# Designing a nanobody against CutA

How does a binder grip a surface where oily and charged groups sit side by side? This largely helical site on CutA, a divalent-cation tolerance protein from Pseudomonadota, mixes leucine and isoleucine with small hydroxyl groups, glutamates and basic side chains. Covering the nonpolar atoms is useful, but any polar group buried along with them needs a partner to replace water.

Target sequence: MTASIIYVTVGDQKEAHLIASTIVEERLVSSVNIVDSVRSYYWWSSDVQQREEFLLIAKTRTTGVDAAIERIRAIHSYECPCIVSWPIGKGNKDYLEWIGRETEGTEMG

Starting nanobody: EVQLVESGGGLVQAGGSLRLSCVASGIISSLDVMAWYRQPPGNERDWVATITSRGTVYADSVKGRFTVSRDNAKNTLYLQMNSLEPEDTATYYCWDADRKIWGQGTLVTVSS

Structure prediction before any mutation:
């Protein structure tokens, strides 16, 4: 079993809670950390913009990443949200196994 | 298009109970992500609870006192509020996260 991190930014705290609660309850991810204050800098309309945002860090089995991203995208308020993932290389074996157990049955195809 | 209408708000004494309804003009599926939010007077809208196809998650401030349920036959989402406190005073909104639509809200006032 291989696990991955999903990295999501959202524009406000109430949406962060909605997304986190949805994807954990649906077993798409095993857990989500919410970081309450993230200062974002980015290009928009030929200017550097800045915004205070919220960061979600979710953990799931790699085979479930696409389903989780699709669900997050569907309920995210941004037209083009930051939703990206990367594999976990090494980690605490018991924790990695726990990720798999808590997301079991979400990807069987 | 689905429209959401909340009802059941009113004035209630502290310690009391109230049940809110959110009726959809279209079908609310068990696969839809629905949520309750509340906006205290003079404050921003806060998350209260999320209901998914698998279950419900509650904000810590309401856990154990509030219960969300869904009656798909009536296209209705419910919020049962028990042990109400003055801090629960707010306009309560339902939200369909998949369709990104808000209800119009129902006011709950909890007097001491």
């Amino acid at each position: 079993m291989t696990a991955s991190i999903i990295y999501v930014t959202v524009g406000d705290q109430k949406e962060a809670h909605l997304i986190a609660s949805t994807i954990v309850e649906e077993r798409l991810v095993s857990s989500v950390n919410i970081v309450d204050s993230v200062r974002s800098y980015y290009w928009w309309s030929s200017d550097v913009q800045q915004r205070e945002e919220f960061l979600l860090i979710a953990k799931t089995r790699t085979t479930g990443v696409d389903a989780a991203i699709e669900r997050i995208r569907a309920i995210h308020s941004y037209e083009c949200p930051c939703i990206v993932s990367w594999p976990i290389g090494k980690g605490n074996k018991d924790y990695l196994e726990w990720i798999g157990r808590e997301t079991e049955g979400t990807e069987m195809g | 298009e689905v429209q959401l209408v909340e009802s059941g708000g009113g004035l209630v004494q502290a310690g009391g109970s109230l049940r809110l309804s959110c009726v959809a003009s279209g079908i609310i599926s068990s696969l839809d992500v629905m949520a309750w939010y509340r906006q205290p007077p003079g404050n921003e809208r806060d998350w209260v609870a999320t209901i998914t196809s698998r279950g419900t998650v509650y904000a810590d401030s309401v856990k154990g006192r509030f219960t969300v349920s869904r009656d798909n036959a009536k296209n209705t989402l419910y919020l049962q509020m028990n042990s109400l406190e003055p801090e629960d005073t707010a306009t309560y909104y339902c939200w369909d996260a998949d369709r990104k639509i808000w209800g119009q809200g129902t006011l709950v006032t909890v007097s001491s």

All structures and binding effects here are computed, and only experiments could confirm them. Residues are numbered sequentially along each chain, not by an antibody scheme. Mutations are always in the nanobody, whose binding loops are called CDRs. Each variant is compared with the current lead, initially the starting design.

## Val57 to Tyr and Trp95 to Leu

Problem: Val57 in CDR2 rests against the target's Ser21 and Glu25, while Trp95 in CDR3 grazes its Leu18. What happens when the first grows and the second shrinks?

Solution: The variant ranks far lower, with no reliable binding arrangement. Tyrosine may crowd the helix, or losing tryptophan may undermine CDR3; the pair cannot separate these explanations.

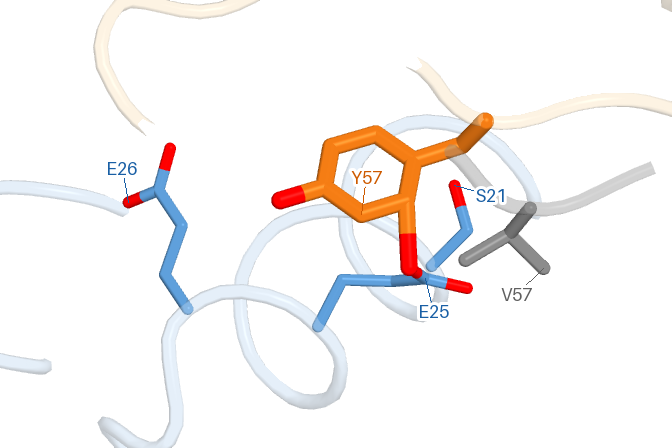
Val57 to Tyr near target Ser21, Glu25 and Glu26, with the old side chain gray, the new one orange and target residues blue. Each close-up shows one of several predicted models, with close polar atoms joined by dashes; the description keeps to bonds found in a majority of the models.

## Ala97 to Ile

Problem: Ala97 in CDR3 touches the target's nonpolar Leu18 and Ile75. How does a larger hydrophobic side chain fare?

Solution: The predicted effect is strongly negative, and the nanobody's placement becomes uncertain. Isoleucine matches its neighbors chemically, but there is probably little room beyond alanine's methyl group.

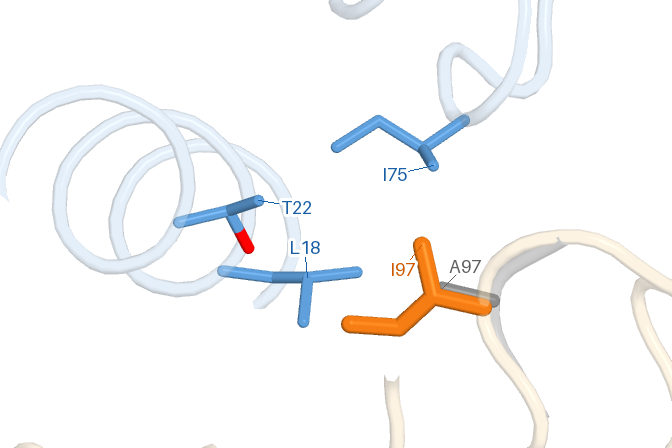
Ala97 to Ile, overlaid on the earlier pose, with target Leu18, Thr22 and Ile75.

## Leu31 to Tyr and Ser53 to Arg

Problem: Leu31 in CDR1 hydrogen-bonds through its backbone to target Arg71, and Ser53 in CDR2 brushes target Glu26. What do an aromatic ring and a positive charge bring?

Solution: This variant ranks higher and becomes the current lead. Tyr31 keeps the backbone bond, while Arg53 finds no lasting partner. The contacts do not explain the gain, and neither mutation can be credited alone.

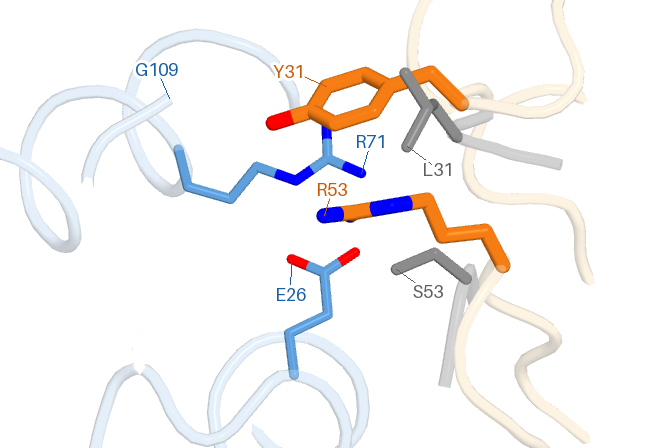
Leu31 to Tyr and Ser53 to Arg, with target Glu26, Arg71 and Gly109.

## Thr56 to Tyr

Problem: Thr56 in CDR2 makes only glancing contact with target Glu25. Does a bulky ring here matter?

Solution: The mutation is predicted to improve binding and is carried forward. Tyr56 itself still only skims Glu25, but nanobody Val33 now reaches target Ile75, and nanobody Thr52 gains a hydrogen bond to Glu25. The benefit may be indirect, through a small shift in how the loops sit.

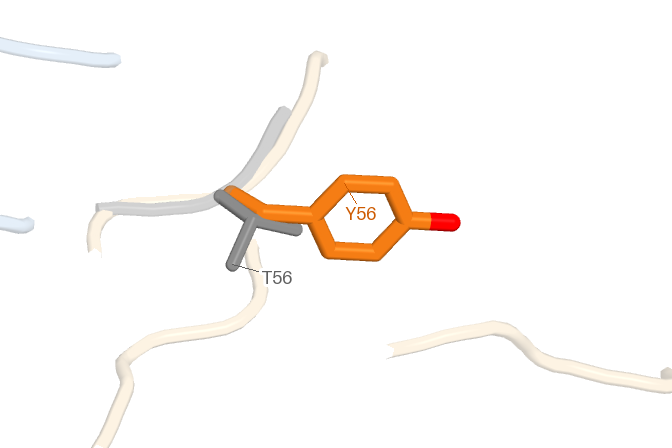
Thr56 to Tyr, with no target residue close enough to be drawn.

## Thr52 to Ile

Problem: Thr52 in CDR2 lies against target Thr22 and Glu26 and hydrogen-bonds to Glu25. Can another branched side chain take its place?

Solution: The variant scores far below the current lead and has no dependable pose. Isoleucine adds bulk and removes the hydroxyl, probably a poor trade beside the glutamates.

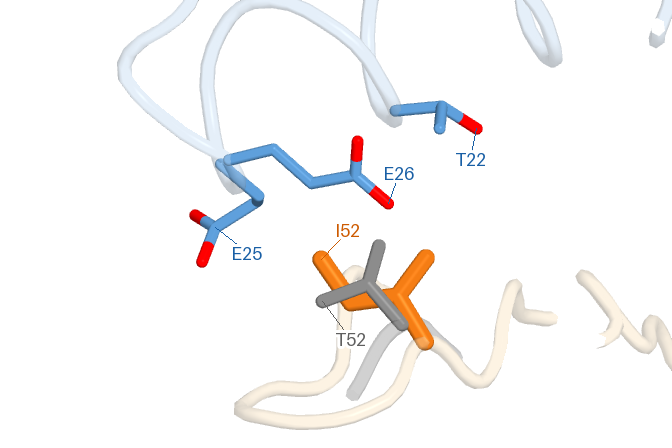
Thr52 to Ile, with target Thr22, Glu25 and Glu26.

## Val33 to Pro

Problem: Val33 in CDR1 bridges target Thr22 and Ile75. What follows from using proline, similar in size but more rigid?

Solution: The change is computed to be highly unfavorable. Pro33 keeps those contacts and adds target Arg71, but nanobody Thr52 loses its hydrogen bond to Glu25 and merely leans on it. Proline's constrained backbone may disturb the neighboring loop.

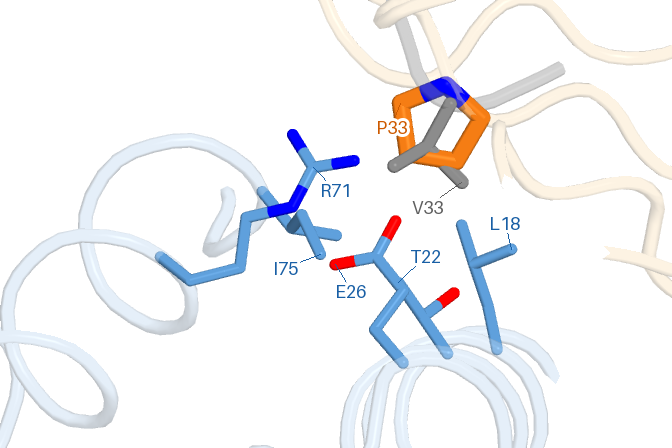
Val33 to Pro, with target Leu18, Thr22, Glu26, Arg71 and Ile75.

## Thr52 to Gln and Arg54 to Asn

Problem: Thr52 hydrogen-bonds to target Glu25. Arg54, also in CDR2, bonds to that residue's backbone and lies along Glu26, close to the like charge of target Arg27. How do neutral amides compare?

Solution: The pair ranks much lower, without a well-defined complex. Removing possible charge repulsion is evidently not enough. Glutamine may be too long for position 52, though Asn54 could contribute.

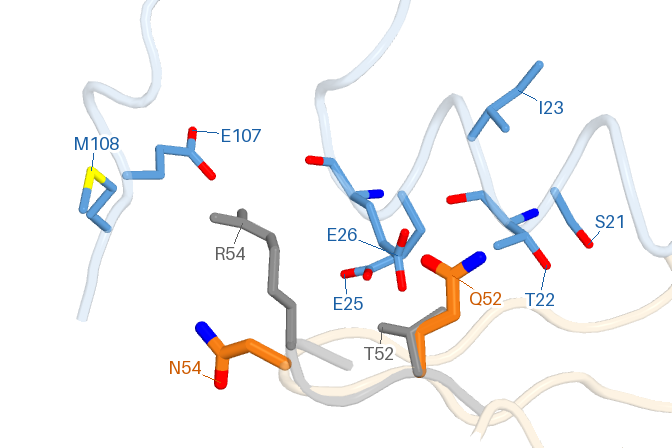
Thr52 to Gln and Arg54 to Asn, overlaid on the earlier pose, with target residues including Thr22, Glu25 and Glu26.

## Ala97 to Met

Problem: In the current lead, Ala97 sits against target Ile75. What does flexible, unbranched methionine do here?

Solution: It is predicted to impair binding severely, and no trustworthy pose emerges. Since isoleucine behaves likewise, the obstacle is probably volume rather than branching.

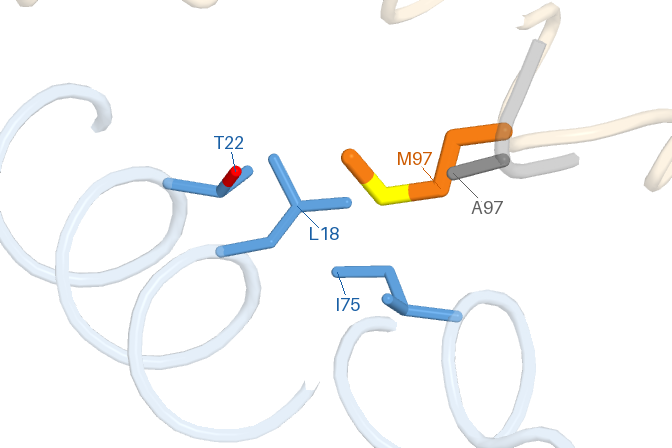
Ala97 to Met, with target Leu18, Thr22 and Ile75.

## Thr50 to Val

Problem: Thr50 in CDR2 contacts target Leu18 and Thr22 and hydrogen-bonds to Ser21. What if a methyl replaces its hydroxyl?

Solution: The variant scores far below the current lead, its position on the target unresolved. Valine has nearly the same shape, so the likely cause is the missing hydroxyl, which leaves Ser21 without that partner.

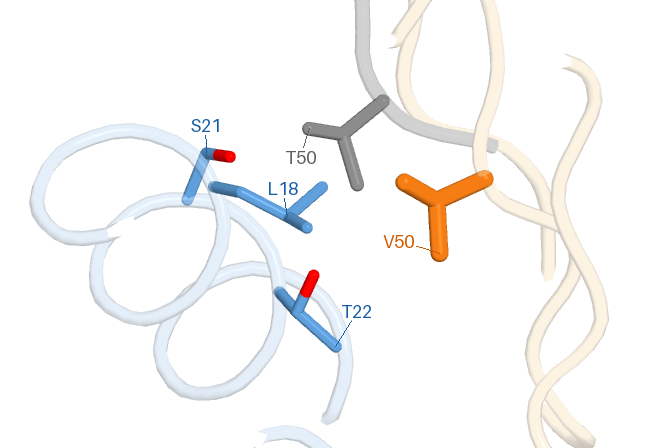
Thr50 to Val, with target Leu18, Ser21 and Thr22.

## Lys100 to Arg

Problem: Lys100 in CDR3 hydrogen-bonds to the backbone of target Ala74. Is arginine, with the same charge, equivalent?

Solution: The predicted effect is large and negative. Arg100 bonds to the backbones of target Ala74 and His76, but nanobody framework residue Trp47 loses contact with target Lys14. The broader side chain may tilt the nanobody, so that a local gain costs packing elsewhere.

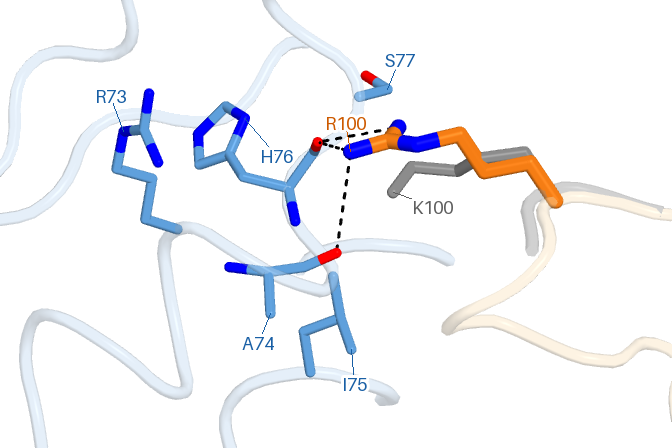
Lys100 to Arg, with target residues Arg73 through Ser77.

## Val57 to Gly

Problem: Val57 covers part of target Ser21 and Glu25. What happens without its side chain?

Solution: The variant ranks far lower, and its docking is uncertain. Glycine probably leaves a gap and loosens CDR2. Together with the earlier tyrosine-containing pair, this is consistent with a need for moderate size.

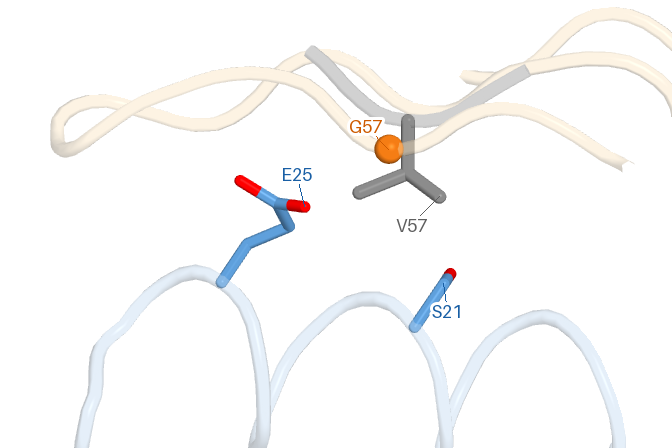
Val57 to Gly, with target Ser21 and Glu25.

## Tyr31 to Glu

Problem: Tyr31 makes a backbone hydrogen bond to target Arg71. Does a negative charge here change the picture?

Solution: The variant ranks about level with the current lead, which is retained. Glu31 keeps the bond but forms no salt bridge. Leucine, tyrosine and glutamate all support this backbone contact, suggesting that the side chain matters little to it.

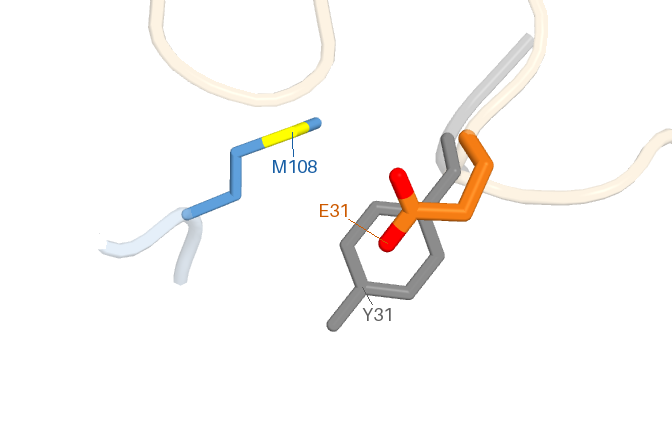
Tyr31 to Glu, with target Met108.

## Thr52 to Ser

Problem: Thr52 touches target Thr22 and Glu26 while bonding to Glu25. What if its hydroxyl stays and its methyl goes?

Solution: This is computed to be strongly unfavorable. Ser52 retains only the Glu26 contact, although nanobody Arg54 now lies against Glu25. Threonine's methyl probably both fills space and orients the hydroxyl. The variants at this position suggest that shape and polarity are needed together.

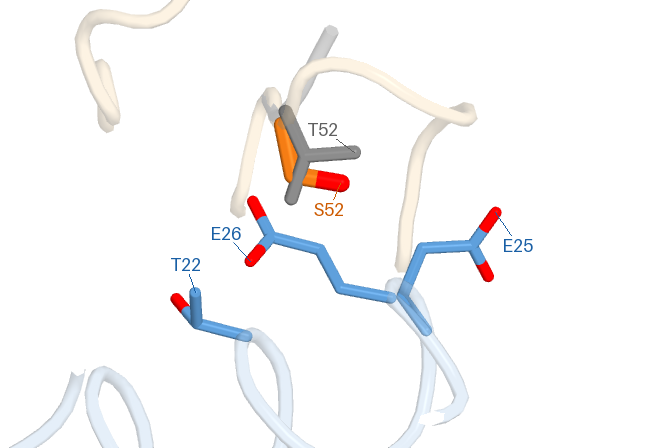
Thr52 to Ser, with target Thr22, Glu25 and Glu26.

## Tyr31 to Glu and Val33 to Gly

Problem: Tyr31 holds target Arg71 through its backbone, and Val33 meets target Thr22 and Ile75. How does CDR1 respond when both change?

Solution: The pair scores far below the current lead and yields no credible pose. Glu31 alone is roughly neutral, which points to Gly33, probably through lost packing and added flexibility. With the proline result, this suggests that valine supplies both bulk and a suitable backbone shape.

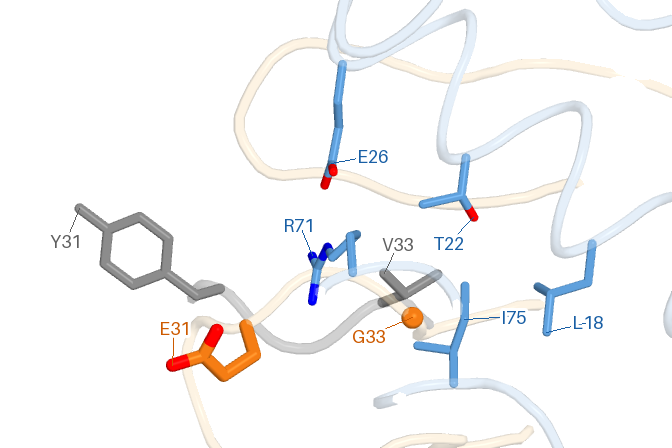
Tyr31 to Glu and Val33 to Gly, overlaid on the earlier pose, with target residues including Thr22, Arg71 and Ile75.

## Thr50 to Val and Asp98 to Ser

Problem: Thr50 hydrogen-bonds to target Ser21, and Asp98 in CDR3 forms a salt bridge with target Arg71. What is their combined replacement worth?

Solution: It is predicted to impair binding greatly, leaving no settled arrangement. Val50 alone already does this, so the result says little about Asp98.

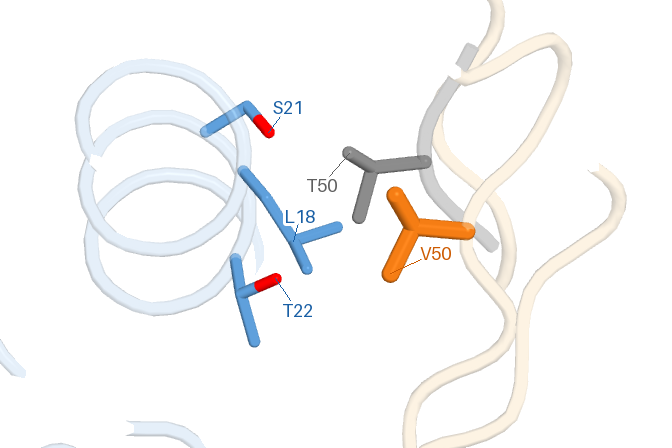
Thr50 to Val, with target Leu18, Ser21 and Thr22.

## Arg54 to Gly and Asp98 to Gln

Problem: Arg54 engages target Glu25 and Glu26 near Arg27, while Asp98 pairs with target Arg71. What happens when both charges go?

Solution: The predicted effect is roughly neutral, and the current lead stays. Gly54 just brushes Glu25, Gln98 lightly touches target Arg71, Ala74 and Ile75, and nanobody Arg53 now lies near the like-charged Arg71. The lost interactions may be worth little on exposed surface, or relief from Arg27 repulsion may offset them.

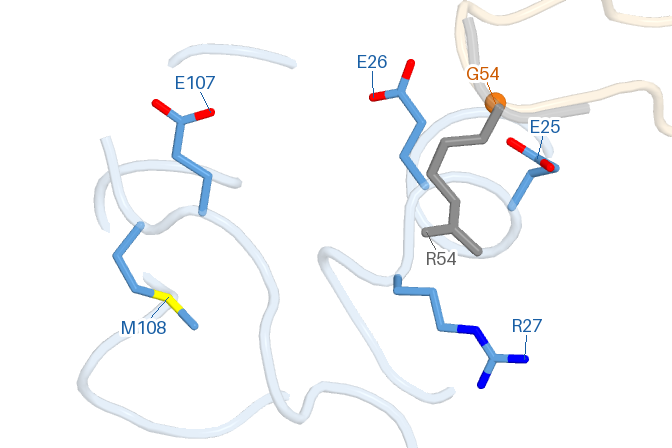
Arg54 to Gly, with target residues including Glu25, Glu26 and Arg27.

## What this target wants from a binder

The best design carries Leu31 to Tyr, Ser53 to Arg and Thr56 to Tyr. It ranks far above the start, and its interface is confidently predicted.

Final nanobody: EVQLVESGGGLVQAGGSLRLSCVASGIISSYDVMAWYRQPPGNERDWVATITRRGYVYADSVKGRFTVSRDNAKNTLYLQMNSLEPEDTATYYCWDADRKIWGQGTLVTVSS

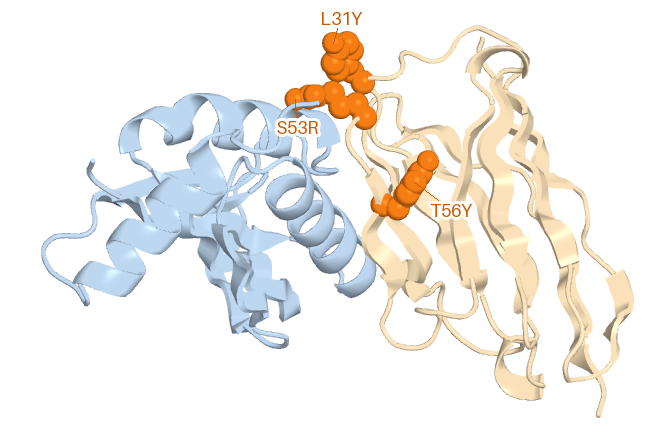
The whole final complex, with the target pale blue, the nanobody pale orange and side chains that differ from the start as orange spheres.

The predictions favor a compact, closely fitted center. On the nanobody, that means threonines at 50 and 52, whose hydroxyls serve target Ser21 and Glu25; valines at 33 and 57 for moderate bulk against the helices; and a small alanine at 97 beside target Ile75. Lysine is preferred to arginine at 100. Framework residues Tyr37, Arg45, Trp47 and Trp102 surround target Lys14 in the model, although no variant tests them.

The edges appear more forgiving. Nanobody position 31 accepts tyrosine or glutamate, Arg54 and Asp98 can be replaced together with little predicted change, and Tyr56 is favored despite scant direct contact.

The predictions argue against enlarging position 97, replacing either central threonine, or putting glycine at 33 or 57 or proline at 33. Even conservative swaps can disturb this fit, and an extra contact need not mean stronger predicted binding.